Designing a minibinder against the gamma subunit of glutaconyl-CoA decarboxylase

A lysine flanked by two methionines marks one edge of the site on this target, the gamma subunit of glutaconyl-CoA decarboxylase from Tissierellales. In proteins of this family, that lysine carries biotin. All structures and binding effects described here are computed predictions, not experimental findings.

Target sequence: MRKFLINVNGKKYEVEVEEVSNEVQYQSQPIQQKVVESSVQKQNPTEKEVSSEEDKKNISIAKGTEVVYAPMPGTILNINVKEGDIVKSGQTLIILEAMKMENEIVAPKDGKVTGIYVSKGATVKTEDKLVGIE

Starting binder, 71 residues: GPPLDITVKASSKGKSLTLIAKQESENYVRIRIELSNGRVYPFRIKFDGDPEEVIETVIYTSKDLLDALNQ

Predicted complex (target, then binder):
């Protein structure tokens, strides 16, 4: 059983995510004040059934390279940089469409783009490699 | 209304996640997610001004990343 503590503009929320057995049960349970997270959880955990859609290719990553990963599944709408480009921290590298919104994946540090591991139009999953920066 | 300022903290099985989302402008929210394994995801969301979309996104992304971390 997992609990999320969320603060939105000073208002705090406690959200309980229910995991049952080996199957994901779709349901939403409103958080009642006092009852709480007593939903049973347990049992089986984890079934990360990530099939390998992503069979990593033999991507050679140079020493000192930081890899930027996808924070969520989605579709690559645009790649705003090319190998060899010099980027600054916070600069937009890729636009990823997810949840009906554009997500701008930004550079975590200043550096040079040494690898681009996705293509425009491709779909990605959480933690797929996107860009390498040294 | 005030600009969005969201913090999500979640943990499971000894692993944890902290997400901070702060609105930068009318249509952009800056997000930074840090996992207990040290990985960090900085990005910005472009949204149409509806804060519920941002809230749903940060919750869903947090759940998905925490699930991935627990694998």
């Amino acid at each position: 059983m997992r609990k999320f503590l969320i603060n939105v503009n000073g208002k705090k929320y406690e959200v309980e995510v229910e995991e049952v057995s080996n199957e994901v049960q779709y349901q939403s349970q409103p958080i009642q004040q006092k009852v709480v997270e007593s939903s049973v959880q347990k049992q089986n955990p984890t079934e990360k059934e990530v099939s390998s859609e992503e069979d990593k290719k033999n991507i050679s990553i140079a020493k000192g390279t930081e890899v930027v990963y996808a924070p969520m599944p989605g579709t690559i709408l645009n790649i705003n940089v090319k190998e060899g480009d010099i980027v600054k921290s916070g600069q937009t590298l890729i636009i990823l469409e997810a949840m009906k919104m554009e997500n701008e994946i930004v550079a975590p540090k200043d550096g040079k783009v040494t690898g681009i591991y996705v293509s425009k139009g491709a779909t990605v999953k959480t933690e797929d490699k996107l860009v390498g920066i040294e | 209304g005030p600009p969005l300022d969201i913090t999500v903290k979640a943990s499971s099985k000894g692993k944890s996640l902290t997400l901070i989302a702060k609105q930068e402008s009318e249509n952009y929210v800056r997000i930074r997610i840090e996992l207990s394994n040290g990985r960090v995801y900085p990005f910005r969301i472009k949204f149409d001004g509806d804060p519920e979309e941002v809230i749903e996104t940060v919750i869903y992304t947090s759940k998905d990343l925490l699930d991935a971390l627990n694998q």

The lysine is target K100, between M99 and M101. The binder's first strand pairs with the target strand around L5 and N7, and its fourth strand pairs with the one running from E102 to V106. Its helix lies across the target's methionines and reaches F4 and R2. Every mutation below is in the binder, and each variant is built on, and compared with, the best design so far.

Binder I55, in the helix, packs on target V8. For I55->L, the model expects binding to hold. The leucine only grazes V8, which suggests that close packing here contributes little. The isoleucine stays.

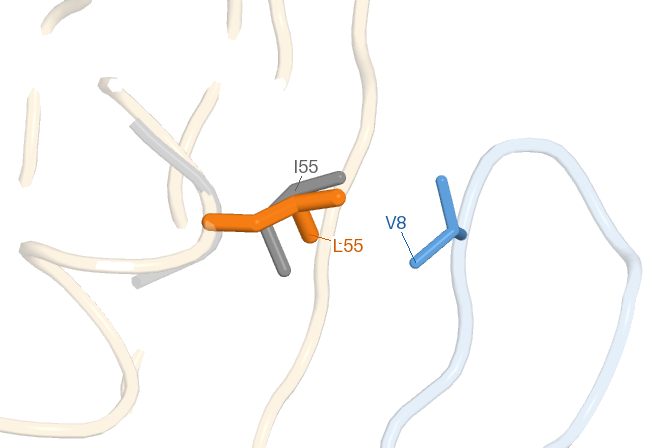
I55->L beside target V8, with the old side chain gray, the new one orange and target residues blue. Throughout, dashed lines are the polar contacts of just the one model drawn; the discussion ignores those that don't recur across predictions.

Binder K46, in the fourth strand, forms a backbone hydrogen bond with target E102. Probably, K46->H leaves the binder holding the target just as tightly. Histidine makes the same bond, as befits a main-chain contact, and the mutation is not carried forward.

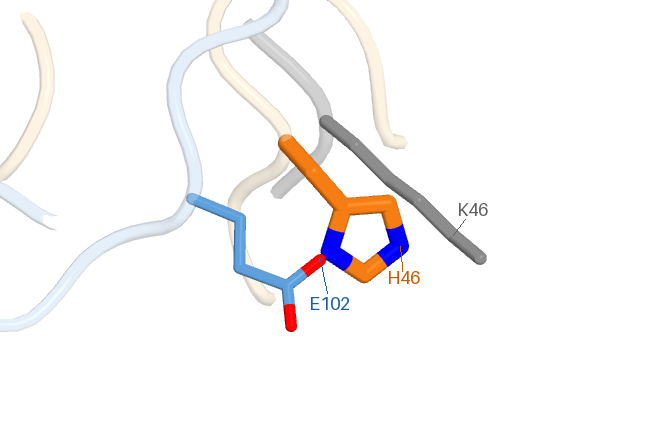
K46->H with target E102.

Binder S62, in the helix, rests on target F4. Following S62->Y, the complex shows severely impaired binding in the prediction. The tyrosine finds no steady partner, and binder P3 loses its hydrogen bond to target N9. A large ring probably cannot fit where serine sat, and S62 remains.

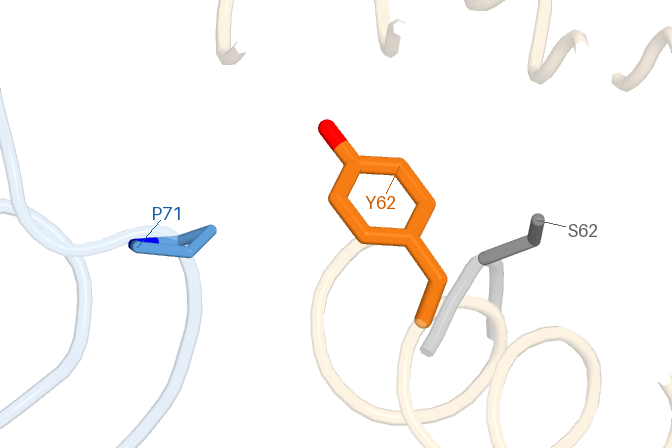
S62->Y near target P71, with the old binder laid onto the new pose.

Y41->L/S62->N changes the same serine along with a fourth-strand tyrosine that packs on target Y69, A70 and P71 and hydrogen-bonds to E127. The model expects binding to fall steeply. Binder N62 still meets target F4, but L41 only brushes Y69 and P71 and has no hydroxyl to offer E127. Losing the ring is a plausible cause, though the asparagine may share the blame. Neither is kept.

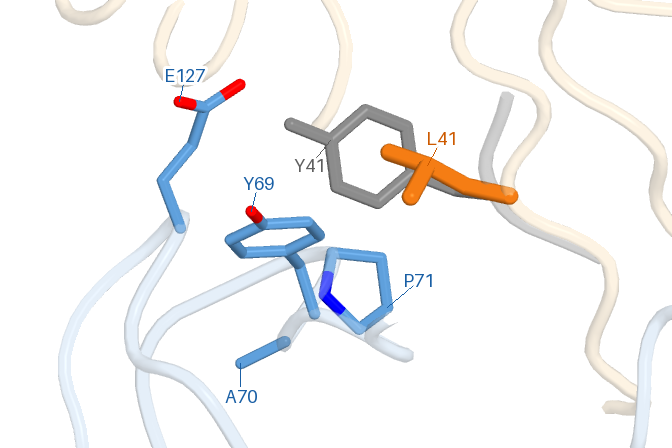
Y41->L with target Y69, A70, P71 and E127.

K46->Y/L66->Y alters the strand residue paired with target E102 and a helix leucine that packs on target R2. The pair probably leaves the binder attached less tightly and is set aside. Binder Y46 keeps the backbone bond, but Y66 makes no lasting contact, and the pose shifts. Since position 46 tolerates histidine, the lost leucine is the likelier culprit, although tyrosine at 46 is not tested alone.

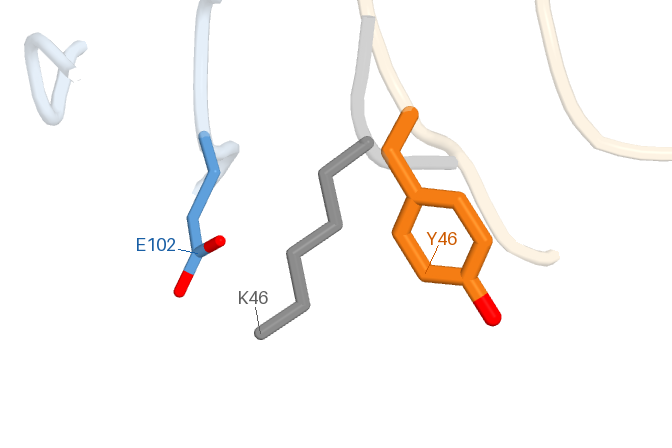
K46->Y with target E102.

Binder I6 packs on target V8, while binder D67 forms a salt bridge with target R2 and lies near the like-charged E19. Following I6->Q/D67->Q, the modelled complex shows impaired binding. Neither glutamine holds a contact, the pose shifts, and binder P3 and D5 lose their hydrogen bonds to target N9. Removing either a hydrophobic contact or a charge pair could explain this, and both original residues stay.

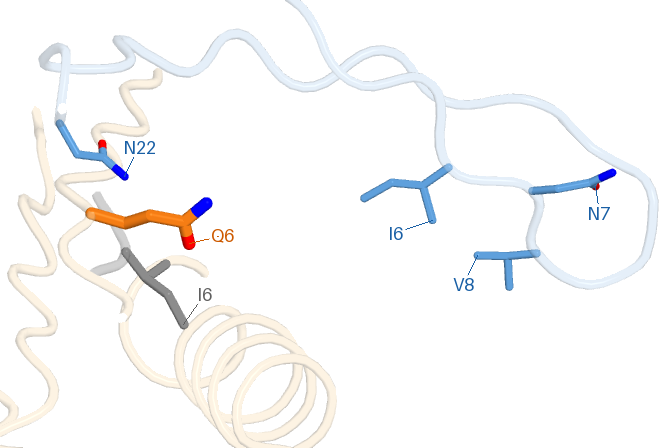
I6->Q with target I6, N7, V8 and N22.

Y41->N/D64->W replaces the tyrosine lying on target Y69, A70 and P71, and a helix aspartate hydrogen-bonded to target T126. The model expects binding to fall. The tryptophan packs on target P73 and T126, but the asparagine hardly reaches the tyrosine's former partners. As with leucine, a smaller residue at 41 seems to leave that patch uncovered. The variant is dropped.

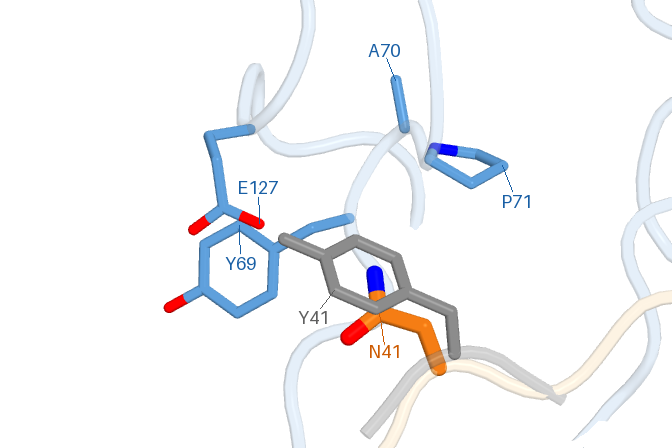
Y41->N with target Y69, A70, P71 and E127.

Binder S11 only skims target R2 and K3, and binder S62 sits on target F4. Probably, S11->T/S62->T leaves the binder gripping about as tightly as before. Binder T11 remains peripheral and T62 still packs on F4, so position 62 appears to have room for an extra methyl group. The starting design remains the best design so far.

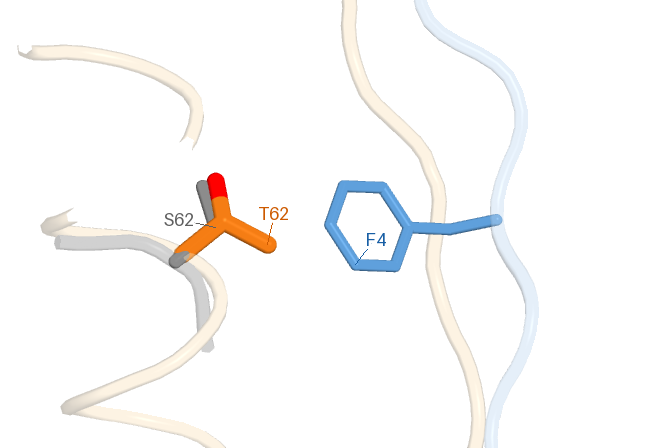
S62->T with target F4.

In the first strand, binder T7 shares a backbone hydrogen bond with target N7, and binder V8 packs on target I6. Following T7->Y/V8->F, the complex shows weaker predicted binding. Neither ring settles against the target, and binder S62 loses target F4. Two β-branched residues, which favor strands, have given way to bulky ones that may disturb the pairing. Both mutations are discarded.

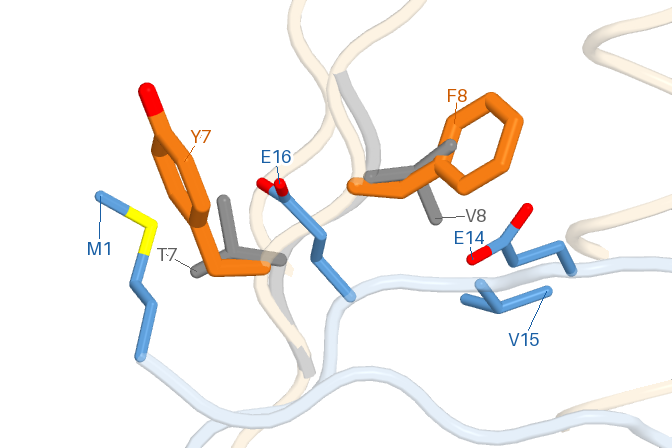
T7->Y/V8->F near target M1, E14, V15 and E16, with the old binder laid onto the new pose.

Binder E56, in the helix, makes only glancing contact with target M99. For E56->V, the model expects binding to fall sharply, and it cannot place the binder with confidence. So faint a contact does not explain the result, though valine's poor fit in helices might. The glutamate stays.

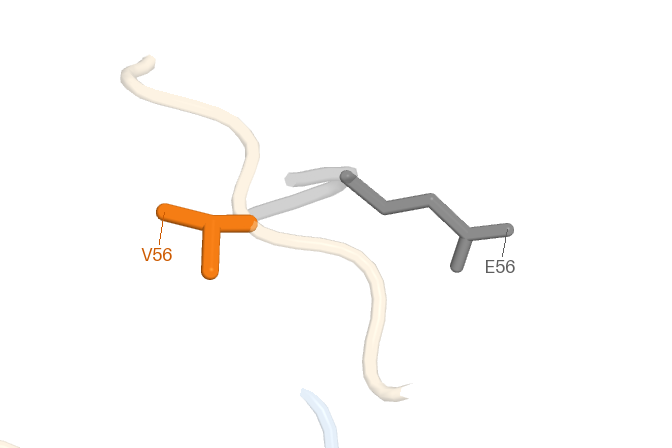
E56->V, with the variant laid onto the earlier design's pose and no target residue near enough to be drawn.

Binder T57 packs on target M99 and M101, the methionines flanking the lysine. Probably, T57->H leaves the binder holding the target more tightly. Histidine keeps both contacts, reaches target M72 and hydrogen-bonds to target N103. Its ring seems well suited to this spot, offering a flat face to flexible methionines and a polar edge to the amide. This becomes the best design so far.

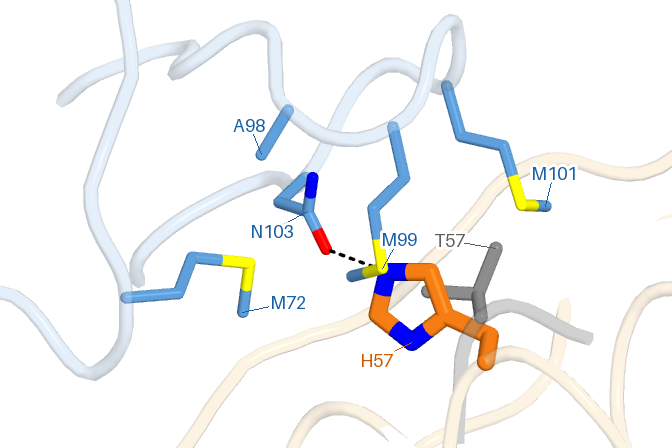
T57->H with target M72, A98, M99, M101 and N103.

In that design, binder E53 only brushes target M101, and binder D64 hydrogen-bonds to target T126. Following E53->R/D64->R, the modelled complex shows improved binding. Binder R53 packs on M101, while R64 gives up the hydrogen bond and lies on target P73. The long arginine stems may reach nonpolar surface that the shorter acids miss, and positive charge may suit the site's many glutamates. Their shares cannot be separated, and both join H57 in the best design so far.

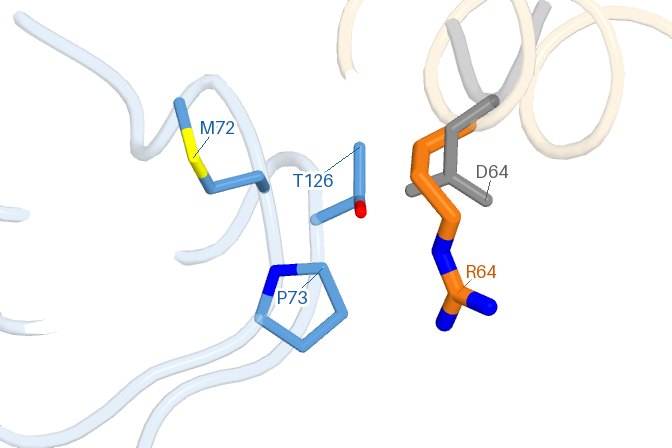
D64->R with target M72, P73 and T126.

Binder L4 lightly touches target V8 and N9, and binder I6 packs on V8. For L4->Q/I6->T, the model expects a large fall in binding. The pose shifts, the new residues merely graze target V20 and E18, and binder D5 and T7 lose their backbone bonds to the target strand. The hydrophobic pair probably helps keep the strands in register, and it is retained.

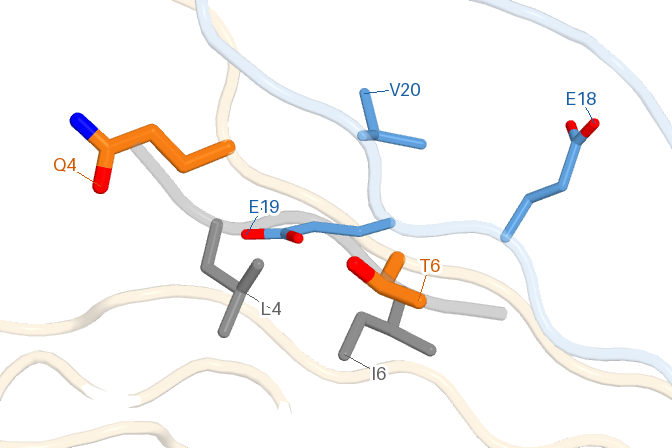
L4->Q/I6->T near target E18, E19 and V20, with the old binder laid onto the new pose.

Binder K63, in the helix, now packs on target V17. Probably, K63->R leaves the binder attached just as tightly. Arginine rests on target F4 instead, apparently an even trade between two long, positive side chains. The mutation is not adopted.

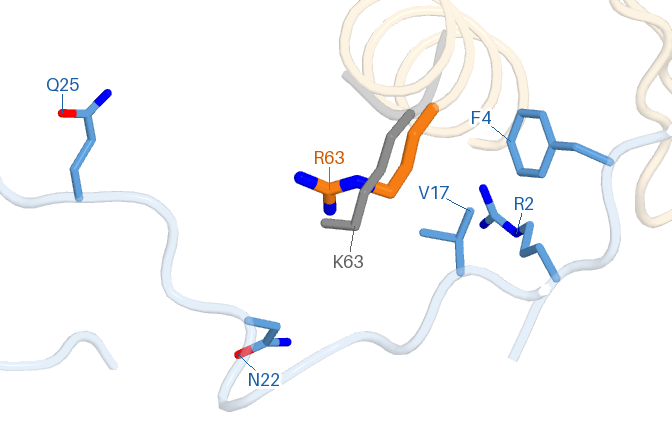
K63->R with target R2, F4, V17, N22 and Q25.

Binder R44 hydrogen-bonds to target T92 and the backbone of G90, and meets target E104 through both a salt bridge and a backbone bond. Binder T61 packs on target P71 and M72. Following R44->V/T61->Y, predicted binding is greatly impaired. Valine keeps only the backbone bond. The tyrosine packs on M72 and bonds to target N103, while binder H57 loses both of those partners. The variant probably suffers from losing a polar network, from crowding the histidine, or from both, and it is dropped.

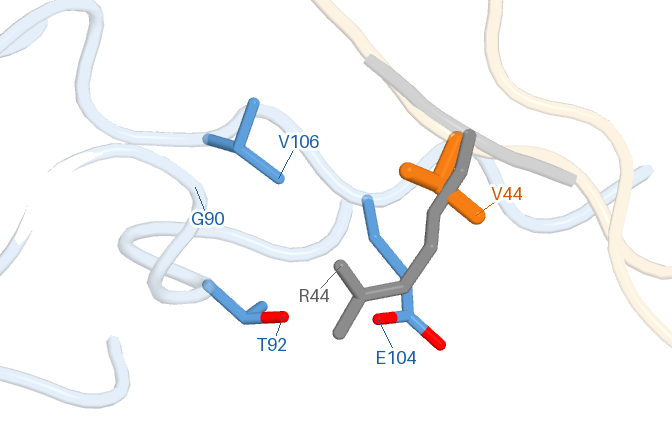
R44->V with target G90, T92, E104 and V106.

Binder I6 lies against target V8, and binder L65 against target P71 and T126. For I6->M/L65->F, the model expects binding to fall. Both replacements keep those contacts, and F65 adds target E127, but binder Y41 loses target A70 and binder T61 loses P71. The larger ring may push its neighbors aside, or methionine may brace the strand less well. Neither is carried forward.

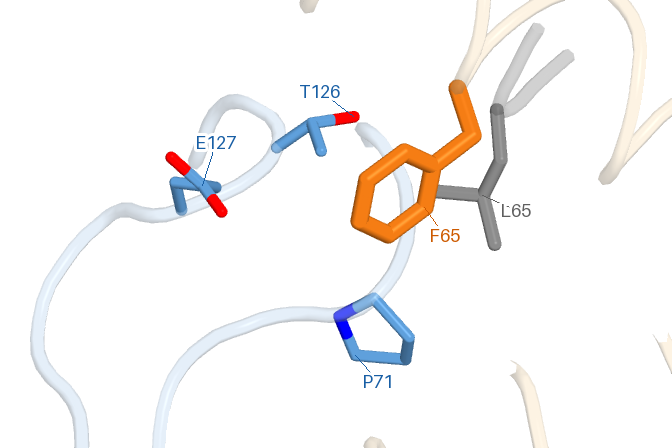
L65->F with target P71, T126 and E127.

S11->E/K63->E changes the serine that skims target R2 and K3 and the lysine that packs on target V17. Probably, it leaves the binder gripping the target more tightly. Binder E11 still only skims its neighbors, E63 packs on both F4 and V17, and binder E56 now packs on target M99. No new salt bridge appears, but negative charge near target R2 and K3 is a reasonable explanation, consistent with the lack of gain from threonine at 11 or arginine at 63. Both mutations are kept, and neither can be credited alone.

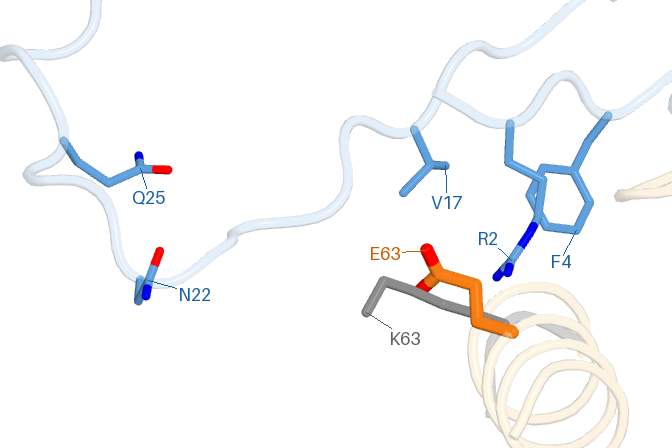
K63->E with target R2, F4, V17, N22 and Q25.

The best design overall carries S11->E/E53->R/T57->H/K63->E/D64->R. It is predicted to bind far better than the starting design, with a confidently modelled interface.

Final sequence: GPPLDITVKAESKGKSLTLIAKQESENYVRIRIELSNGRVYPFRIKFDGDPERVIEHVIYTSERLLDALNQ

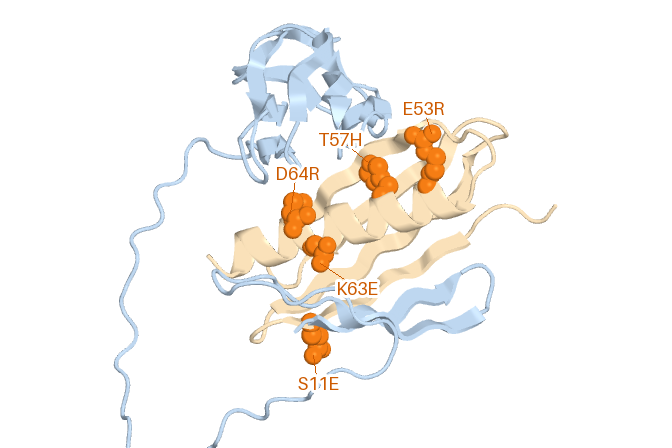
The whole final complex, with the target pale blue, the binder pale orange and the side chains that differ from the start as orange spheres.

The predictions favor a binder that pairs with both target strands and fills the space between them with a close-fitting helix. On the first strand, they favor hydrophobic L4 and I6 near target V8, and β-branched residues at binder positions 7 and 8. On the fourth, they favor tyrosine at 41 to cover target Y69 through P71 and bond to E127, and arginine at 44 for target G90, T92 and E104. These preferences all rest on paired mutations.

In the helix, the clearest predicted gain is histidine at 57, set among the target's methionines and bonded to N103. Arginines at binder 53 and 64 are favored as a pair, as are glutamates at 11 and 63, near the target's basic N-terminus. Binder 62 appears to need a small side chain against target F4, and L66 and D67 are best left facing target R2. The predictions argue against valine at 56, polar replacements at the start of the first strand, and large aromatic rings at 62 or, less certainly, at 7, 8, 61, 65 and 66.